The target is the transcription regulator PadR N-terminal domain-containing protein, from bacteria.

Target sequence: MLNKQEILRGLTDTLILGRLYSKDSYGYEINKQIHQKSSSLFQLTEATLYTAFRRLEAAGLLTSYWGDGDTGARRRYYSITKTGKKLYRENVNDWEGFSAAISGLLEL

Starting antibody Fv, numbered sequentially along each chain: VH: EVQLQESGPSLVKPSQTLSLTCSVTGDSITSRYWSWIRKFPGNKLEYMGYIVGEDDADYHPSLKSRISITRDTSKNQHYLQLSSVTTEDTATYYCANRKLVYWGEGTLVTVSA VL: DIVLTQSPATLSVTPGDSVSLSCRASQSVEIYLHWYQQKSHESPRLLIKYVNQLESGIPSRFSGSGSGTDFTLSINSVETEDFGMYFCQQSRKDLYTFGGGTKLEIK

Structure prediction before any mutation:
């Protein structure tokens, strides 16, 4: 059996940027969407998630602000920057090439 | 199946703005990435640029000063505007998806006095 | 700006011949090299993606090889429907570029 969690861990930053590409969001919602959209194949720990937010913000790929969540609770929202969008598009392109090459190597 | 169709004038005068519409139909659910490509007389292809989502666009450097790609999600359409055209802009114009798998039929635009 | 140079410009063959078309990049595009066919009065048609992966519905007589800067499209036993223009295209950068094309014509 492939270790899908470990294989996908290298995509953490890209998965976060992808959730933020079209809409600002906050940590709980981002992680929930990653879990749901991966058909439960992948879920980040809170430690991994917030470490990634700090890294992405320090690199200028995200910004953050305080706002109200869906239930009125105060949440720290993250917003993707133009640089972050460009990196996300580059990473998707890289993934497509990488996955094509790997599929070719694994073909029976 | 996704289908794309370009529309707009076939003749444009020099110095005017060329405006084309790409209409997208079919059961394609999700593509938010749309490209414009043109083919010059002599069979040279040029990737003009793209739009992703609402307003995230990038363009070929030689066109940046006079090109705009926009979209209207309610009509499932995206648009090309090319200002200050010259006879060198005479070409067949195509719209396509990101991976250039689905292409429109193409529309010939002639720039002539 | 990644320049793709295709050769030969024109290739004249008889149906049944096997041929190879060349595409050279001014810098490495790794595996981000794709091949298109365009017949008269038609839109470009994707043949091969990522160097050597045949697009669905494309006959197996088409194949691709290469990496980095040098790439080849091969057609084993050309059929009459294969005549037309062939273009390579790179997607290593998100502003794509195309080669100048090779015209495959009947001898």
């Amino acid at each position: 059996m492939l270790n899908k969690q470990e294989i996908l861990r290298g995509l953490t930053d890209t998965l976060i940027l992808g959730r933020l590409y079209s809409k600002d969001s906050y940590g709980y919602e981002i992680n929930k969407q990653i879990h749901q959209k991966s058909s439960s194949l992948f879920q980040l720990t809170e430690a991994t998630l917030y470490t990634a937010f700090r890294r992405l913000e320090a690199a200028g790929l995200l910004t953050s602000y305080w706002g109200d969540g869906d239930t009125g609770a105060r949440r720290r929202y993250y917003s993707i920057t133009k640089t972050g969008k460009k990196l996300y598009r580059e990473n998707v392109n890289d993934w497509e090439g990488f996955s094509a090459a790997i599929s070719g190597l694994l073909e029976l | 199946e996704v289908q794309l169709q370009e529309s707009g004038p076939s003749l444009v005068k020099p110095s005017q703005t060329l405006s084309l519409t790409c209409s997208v139909t079919g059961d394609s659910i999700t593509s938010r990435y749309w490209s414009w490509i043109r083919k010059f007389p002599g069979n040279k292809l040029e990737y003009m640029g793209y739009i992703v989502g609402e307003d995230d666009a990038d363009y070929h450097p030689s066109l940046k000063s006079r090109i705009s790609i926009t979209r209207d999600t309610s009509k499932n359409q995206h648009y090309l505007q090319l200002s200050s055209v010259t006879t060198e802009d005479t070409a067949t114009y195509y719209c396509a998806n990101r991976k250039l798998v689905y292409w429109g039929e193409g529309t010939l635009v002639t720039v002539s006095a | 700006d990644i320049v793709l140079t295709q050769s030969p410009a024109t290739l004249s063959v008889t149906p049944g011949d096997s041929v190879s078309l060349s595409c050279r990049a001014s810098q490495s595009v790794e595996i981000y090299l794709h091949w298109y066919q365009q017949k008269s009065h038609e839109s470009p048609r994707l043949l091969i993606k990522y160097v050597n992966q045949l697009e669905s519905g494309i006959p197996s007589r088409f194949s691709g090889s290469g990496s980095g800067t040098d790439f080849t499209l091969s057609i084993n036993s050309v059929e009459t429907e294969d005549f037309g223009m062939y273009f390579c295209q790179q997607s290593r950068k998100d502003l794509y570029t195309f080669g100048g094309g090779t015209k495959l014509e009947i001898k």

All structures and binding effects here are model predictions, and experiments might show something different.

The first variant is light S91A, in CDR-L3, where Ser91 hydrogen-bonds through its backbone to target Asn93. It ranks worse than the parent, the starting design. Alanine keeps that bond, but light Tyr32 loses its contacts with Asn93, so the serine hydroxyl may help position the tyrosine.

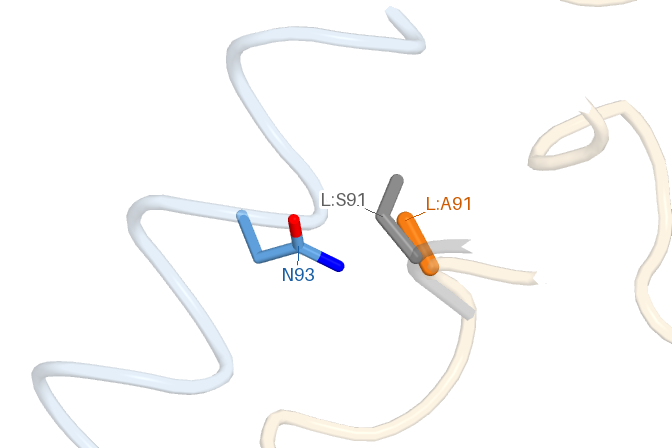
Light S91A near target Asn93, with the old side chain gray, the new one orange and target residues blue. Each close-up shows one of several predicted models, with close polar atoms joined by dashes; a bond that most other predictions lack is treated as absent in the text.

Light I31F replaces a CDR-L1 isoleucine that rests against target Gly97. The mutation is computed to be unfavorable, and the complex cannot be modelled reliably. A rigid ring may fit poorly this close to the helix.

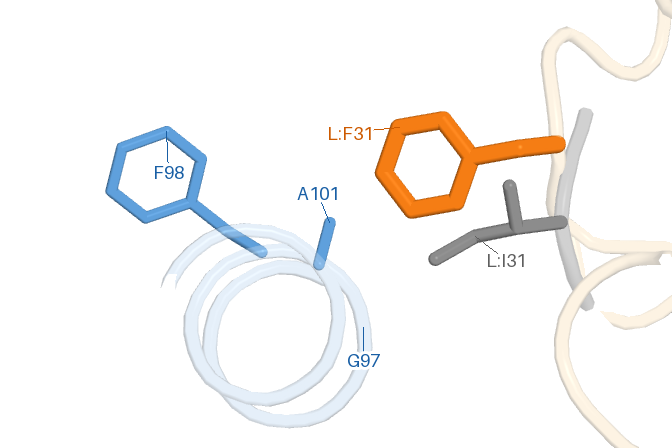
Light I31F beside target Gly97, Phe98 and Ala101.

Heavy R98K changes the CDR-H3 arginine that forms a salt bridge with target Glu96. This variant ranks worse, and its binding geometry is uncertain. Since lysine keeps the charge, arginine's reach and forked hydrogen-bonding tip probably matter.

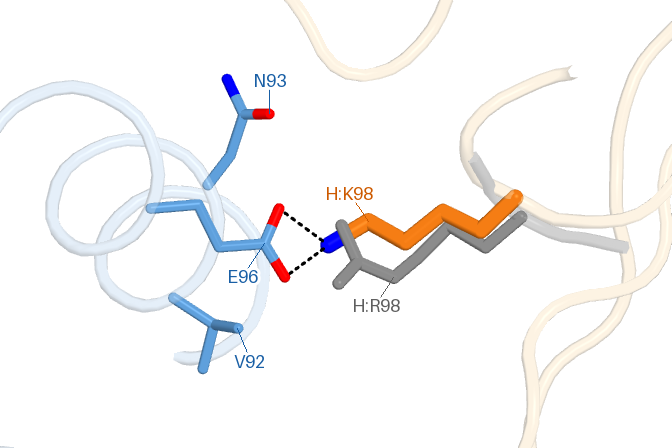
Heavy R98K with target Val92, Asn93 and Glu96.

In CDR-H2, heavy Y50P removes a tyrosine that both hydrogen-bonds to and lies against target Arg89. The result is computed to be unfavorable, with no dependable placement. Proline offers neither hydroxyl nor aromatic face and may distort the backbone.

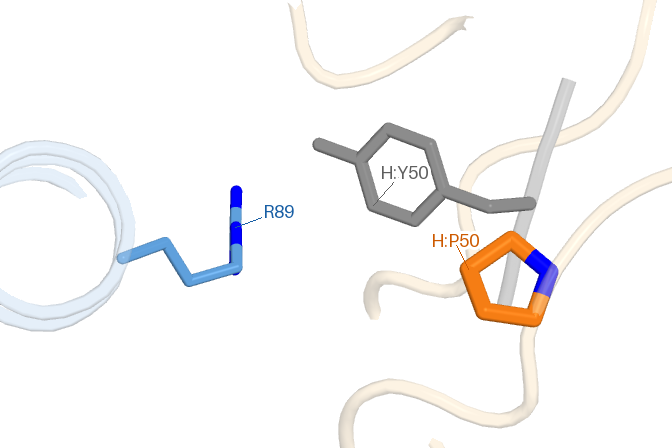
Heavy Y50P near target Arg89.

Heavy Y50F + heavy R98P + light R92S alters the partners of target Arg89, Glu96 and Asp94, respectively. Together they rank far worse. The pose is unresolved; giving up a hydroxyl and two salt bridges is a plausible cause, though their shares cannot be separated.

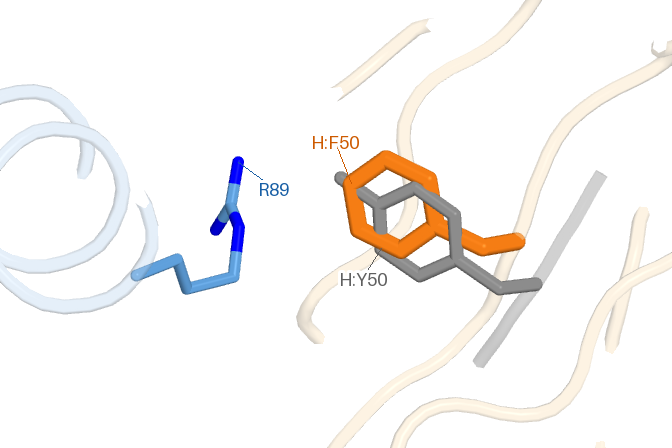
Heavy Y50F near target Arg89.

Heavy D56N neutralizes a CDR-H2 aspartate that hydrogen-bonds to target Tyr21 and pairs with target Arg89. It ranks worse and yields no reliable complex. Asparagine is nearly the same size, which points to the negative charge as the useful feature.

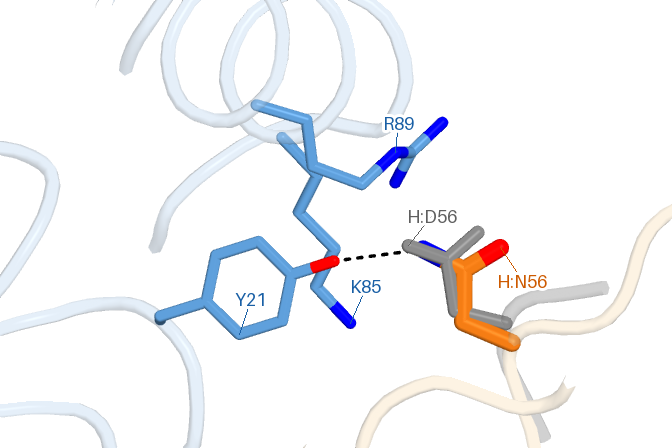
Heavy D56N with target Tyr21, Lys85 and Arg89.

Heavy D56F + light Y32L + light S91E replaces that aspartate along with two partners of target Asn93. Light Tyr32, in CDR-L1, hydrogen-bonds to the target backbone at Asn93 and Asp94 and covers Asn93 and Gly97. The combination is computed to be strongly unfavorable, leaving the contacts uncertain. Losing a salt bridge and a ring, and adding an acid near acidic target residues, could all contribute.

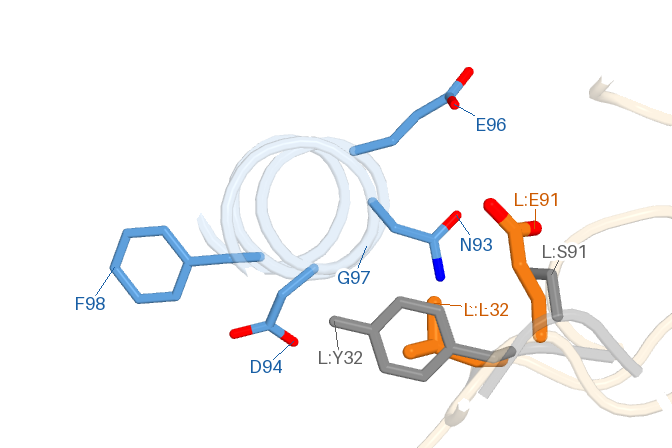
Light Y32L + light S91E with target Asn93, Asp94, Glu96, Gly97 and Phe98.

Heavy R32S + heavy R98K + light R92S exchanges three arginines, which contact target Ser22, Glu96 and Asp94, respectively. The variant ranks far worse, without a trustworthy pose. R98K is already unfavorable alone, and the serines are probably too short to replace the other contacts.

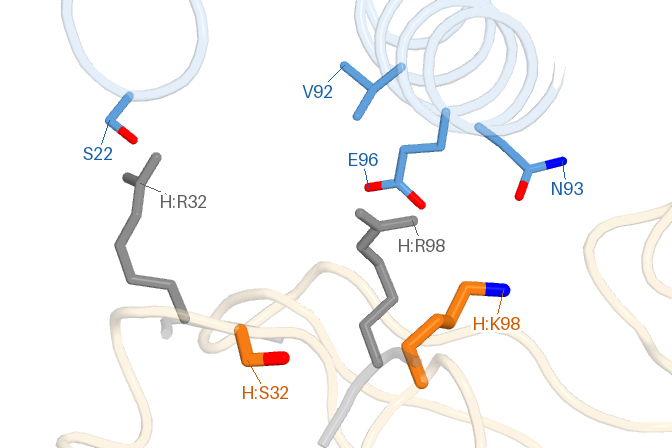
Heavy R98K + heavy R32S with target Ser22, Val92, Asn93 and Glu96.

Heavy Y50H + heavy R98H + light D94T changes the partner of target Glu96 and two partners of target Arg89, including the salt-bridging light Asp94. This set ranks far worse, and its placement is unclear. Threonine and largely neutral histidine would be poor substitutes in the two ion pairs.

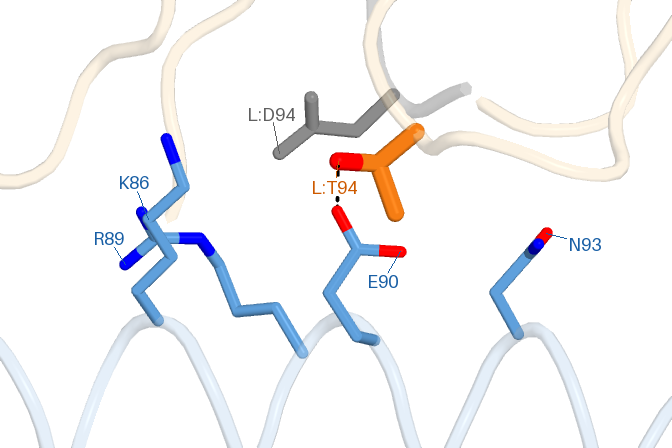
Light D94T with target Lys86, Arg89, Glu90 and Asn93.

Heavy R32T + heavy D56N + light Q53F touches both ends of the site. The heavy residues contact target Ser22, Tyr21 and Arg89, while light Gln53 rests on target Ala100 and hydrogen-bonds to its backbone. The outcome is computed to be strongly unfavorable, with no firm structure. D56N likely contributes, and phenylalanine cannot make the glutamine's hydrogen bond.

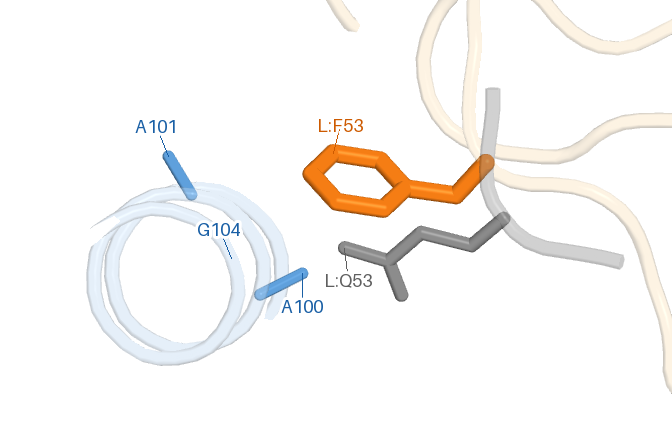
Light Q53F beside target Ala100, Ala101 and Gly104.

Light Y50E puts an acid in place of the CDR-L2 ring lying across target Glu96, Gly97 and Ala100. It ranks far worse, and no convincing pose emerges. Lost ring packing is the likely cause, perhaps compounded by repulsion from Glu96.

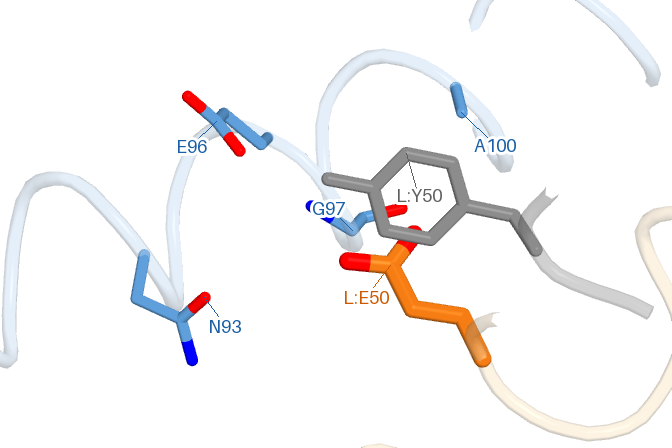
Light Y50E with target Asn93, Glu96, Gly97 and Ala100.

Light Y32W enlarges the ring that contacts target Asn93, Asp94 and Gly97. This variant ranks far better and becomes the parent. Tryptophan keeps the hydrogen bond to the Asn93 backbone, drops the one to Asp94, and packs against all three residues. Its broad face probably suits the flat patch that Gly97 leaves on the helix.

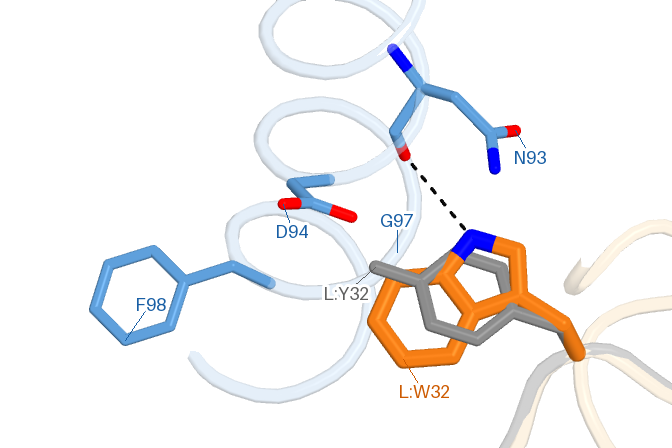
Light Y32W with target Asn93, Asp94, Gly97 and Phe98.

Heavy G53D adds a side chain at a CDR-H2 position with no lasting target contact. It ranks worse than the Trp32 parent. The aspartate only grazes target Tyr21 and Ser22, while heavy Tyr50 gains packing and heavy Asp58 a salt bridge with target Arg89. These contacts do not explain the decline.

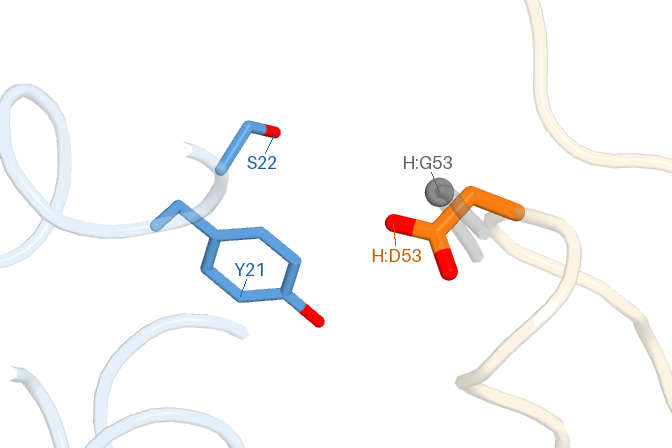
Heavy G53D near target Tyr21 and Ser22.

Heavy S31T + heavy D55P + heavy R98S changes two residues without persistent target contacts, plus the arginine paired with target Glu96. The variant is computed to be strongly unfavorable. None of the new residues engages the target steadily, heavy Asp56 loses target Tyr21, and light Tyr50 loses Glu96. New polar contacts with target Lys85, Lys86 and Arg89 do not compensate. The missing Arg98 bridge is a likely contributor, though not isolated here.

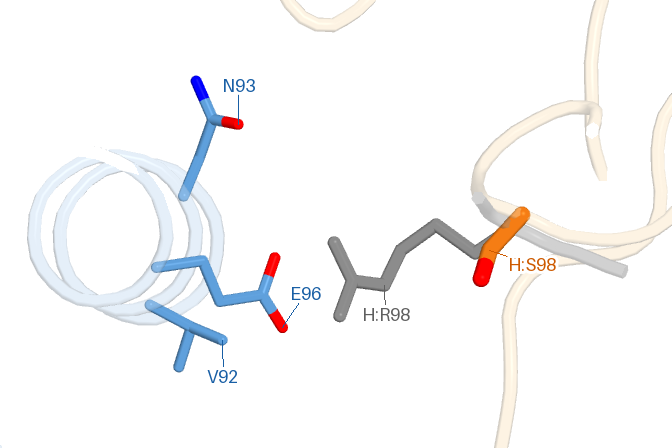
Heavy R98S with target Val92, Asn93 and Glu96.

Heavy G53D + heavy D58I + heavy K99I replaces two residues that make no regular target contact and a lysine that packs and pairs with target Glu96. It ranks better and is carried forward as the parent. Heavy Asp53 now hydrogen-bonds to target Ser22, heavy Ile58 packs against target Arg89, and heavy Ile99 just brushes Glu96. Light Arg92 gains a backbone hydrogen bond to target Asn93, while heavy Tyr50 loses its bond to Arg89 and light Ile31 leaves target Gly97. G53D is unfavorable alone, so the gain seems to depend on one or both isoleucines.

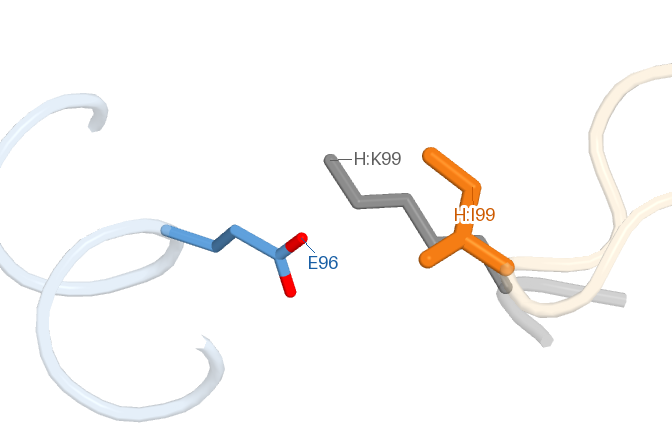
Heavy K99I near target Glu96.

Light S91A + light D94E changes the CDR-L3 residues that hold target Asn93 by a backbone hydrogen bond and target Arg89 by a salt bridge. The pair is computed to be favorable and becomes the parent. Both interactions survive, and light Glu94 also packs along Arg89, plausibly thanks to its extra methylene. Alanine may be better tolerated beside light Trp32 than beside tyrosine, but neither mutation is tested alone in this parent.

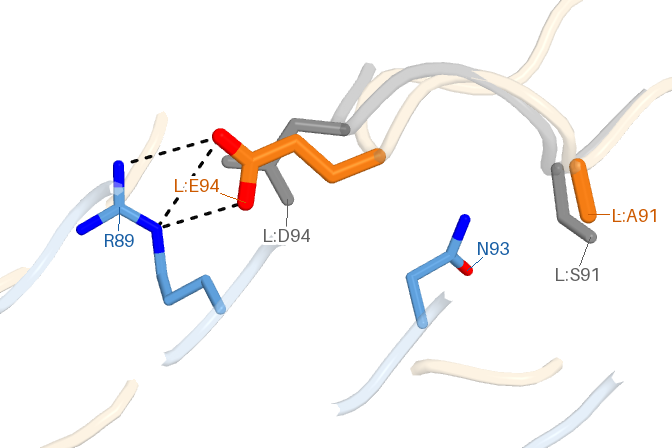
Light D94E + light S91A with target Arg89 and Asn93.

Heavy D53H + light R92K replaces the aspartate bonded to target Ser22 and the arginine that engages target Asn93 and Asp94. This variant ranks worse. Histidine finds no stable contact, and lysine only skims Asn93, with no bridge to Asp94. Either loss could account for the result.

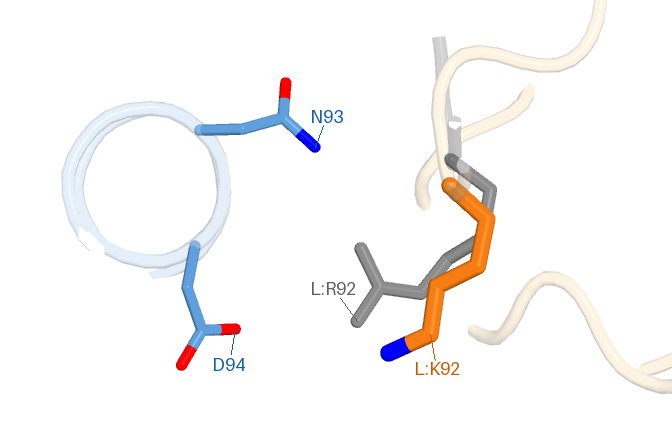
Light R92K with target Asn93 and Asp94.

Light Y50G strips away the ring over target Glu96, Gly97 and Ala100. It ranks far worse, so the parent stays. Glycine makes no sustained contact, and light Gln53 stops packing on Ala100. New hydrogen bonds from heavy Arg98 and light Tyr96 to target Asn93 fail to offset this. As with Y50E, the ring's coverage appears important.

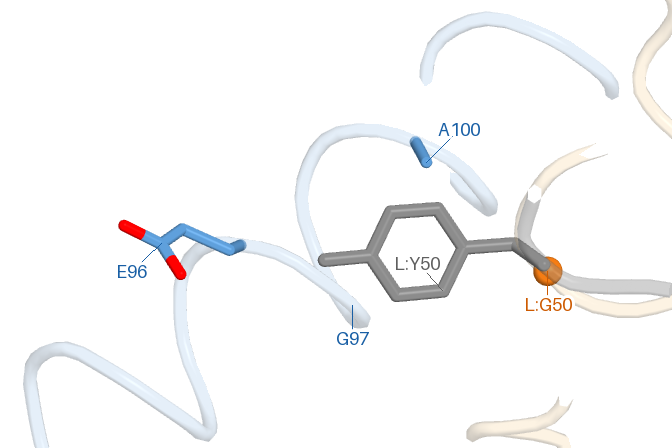
Light Y50G with target Glu96, Gly97 and Ala100.

The best design carries heavy G53D + D58I + K99I and light Y32W + S91A + D94E. It ranks far better than the start, and its interface is predicted with confidence.

Final sequence: VH: EVQLQESGPSLVKPSQTLSLTCSVTGDSITSRYWSWIRKFPGNKLEYMGYIVDEDDAIYHPSLKSRISITRDTSKNQHYLQLSSVTTEDTATYYCANRILVYWGEGTLVTVSA VL: DIVLTQSPATLSVTPGDSVSLSCRASQSVEIWLHWYQQKSHESPRLLIKYVNQLESGIPSRFSGSGSGTDFTLSINSVETEDFGMYFCQQARKELYTFGGGTKLEIK

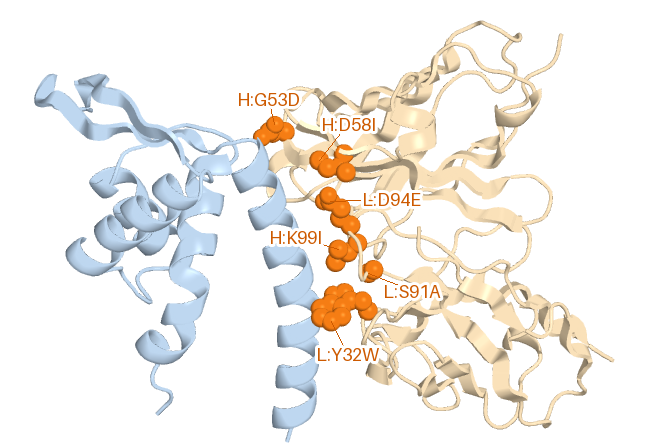
The final complex, with the target pale blue, the binder pale orange and side chains that differ from the start as orange spheres.

The predictions favor broad aromatic side chains over the target helix around Gly97: tryptophan at light 32 and tyrosine at light 50, with light Gln53 alongside at target Ala100. Target Asn93 is held by hydrogen bonds from light Trp32 and the backbone of light 91 and 92.

Around this patch, they favor matched charges: arginine at heavy 98 for target Glu96, arginine at light 92 for target Asp94, and acids at heavy 56 and light 94 for target Arg89. Heavy Ile58 adds packing on Arg89, heavy Val52 and Asp56 meet target Tyr21, and heavy Asp53 bonds to target Ser22, though it is favored only in combination.

They disfavor removing the light 50 ring, neutralizing heavy 56, swapping heavy Arg98 even for lysine, and placing phenylalanine at light 31 or proline at heavy 50. The heavy Lys99 salt bridge appears dispensable, and mutations that rank worse alone can still belong to a better combination.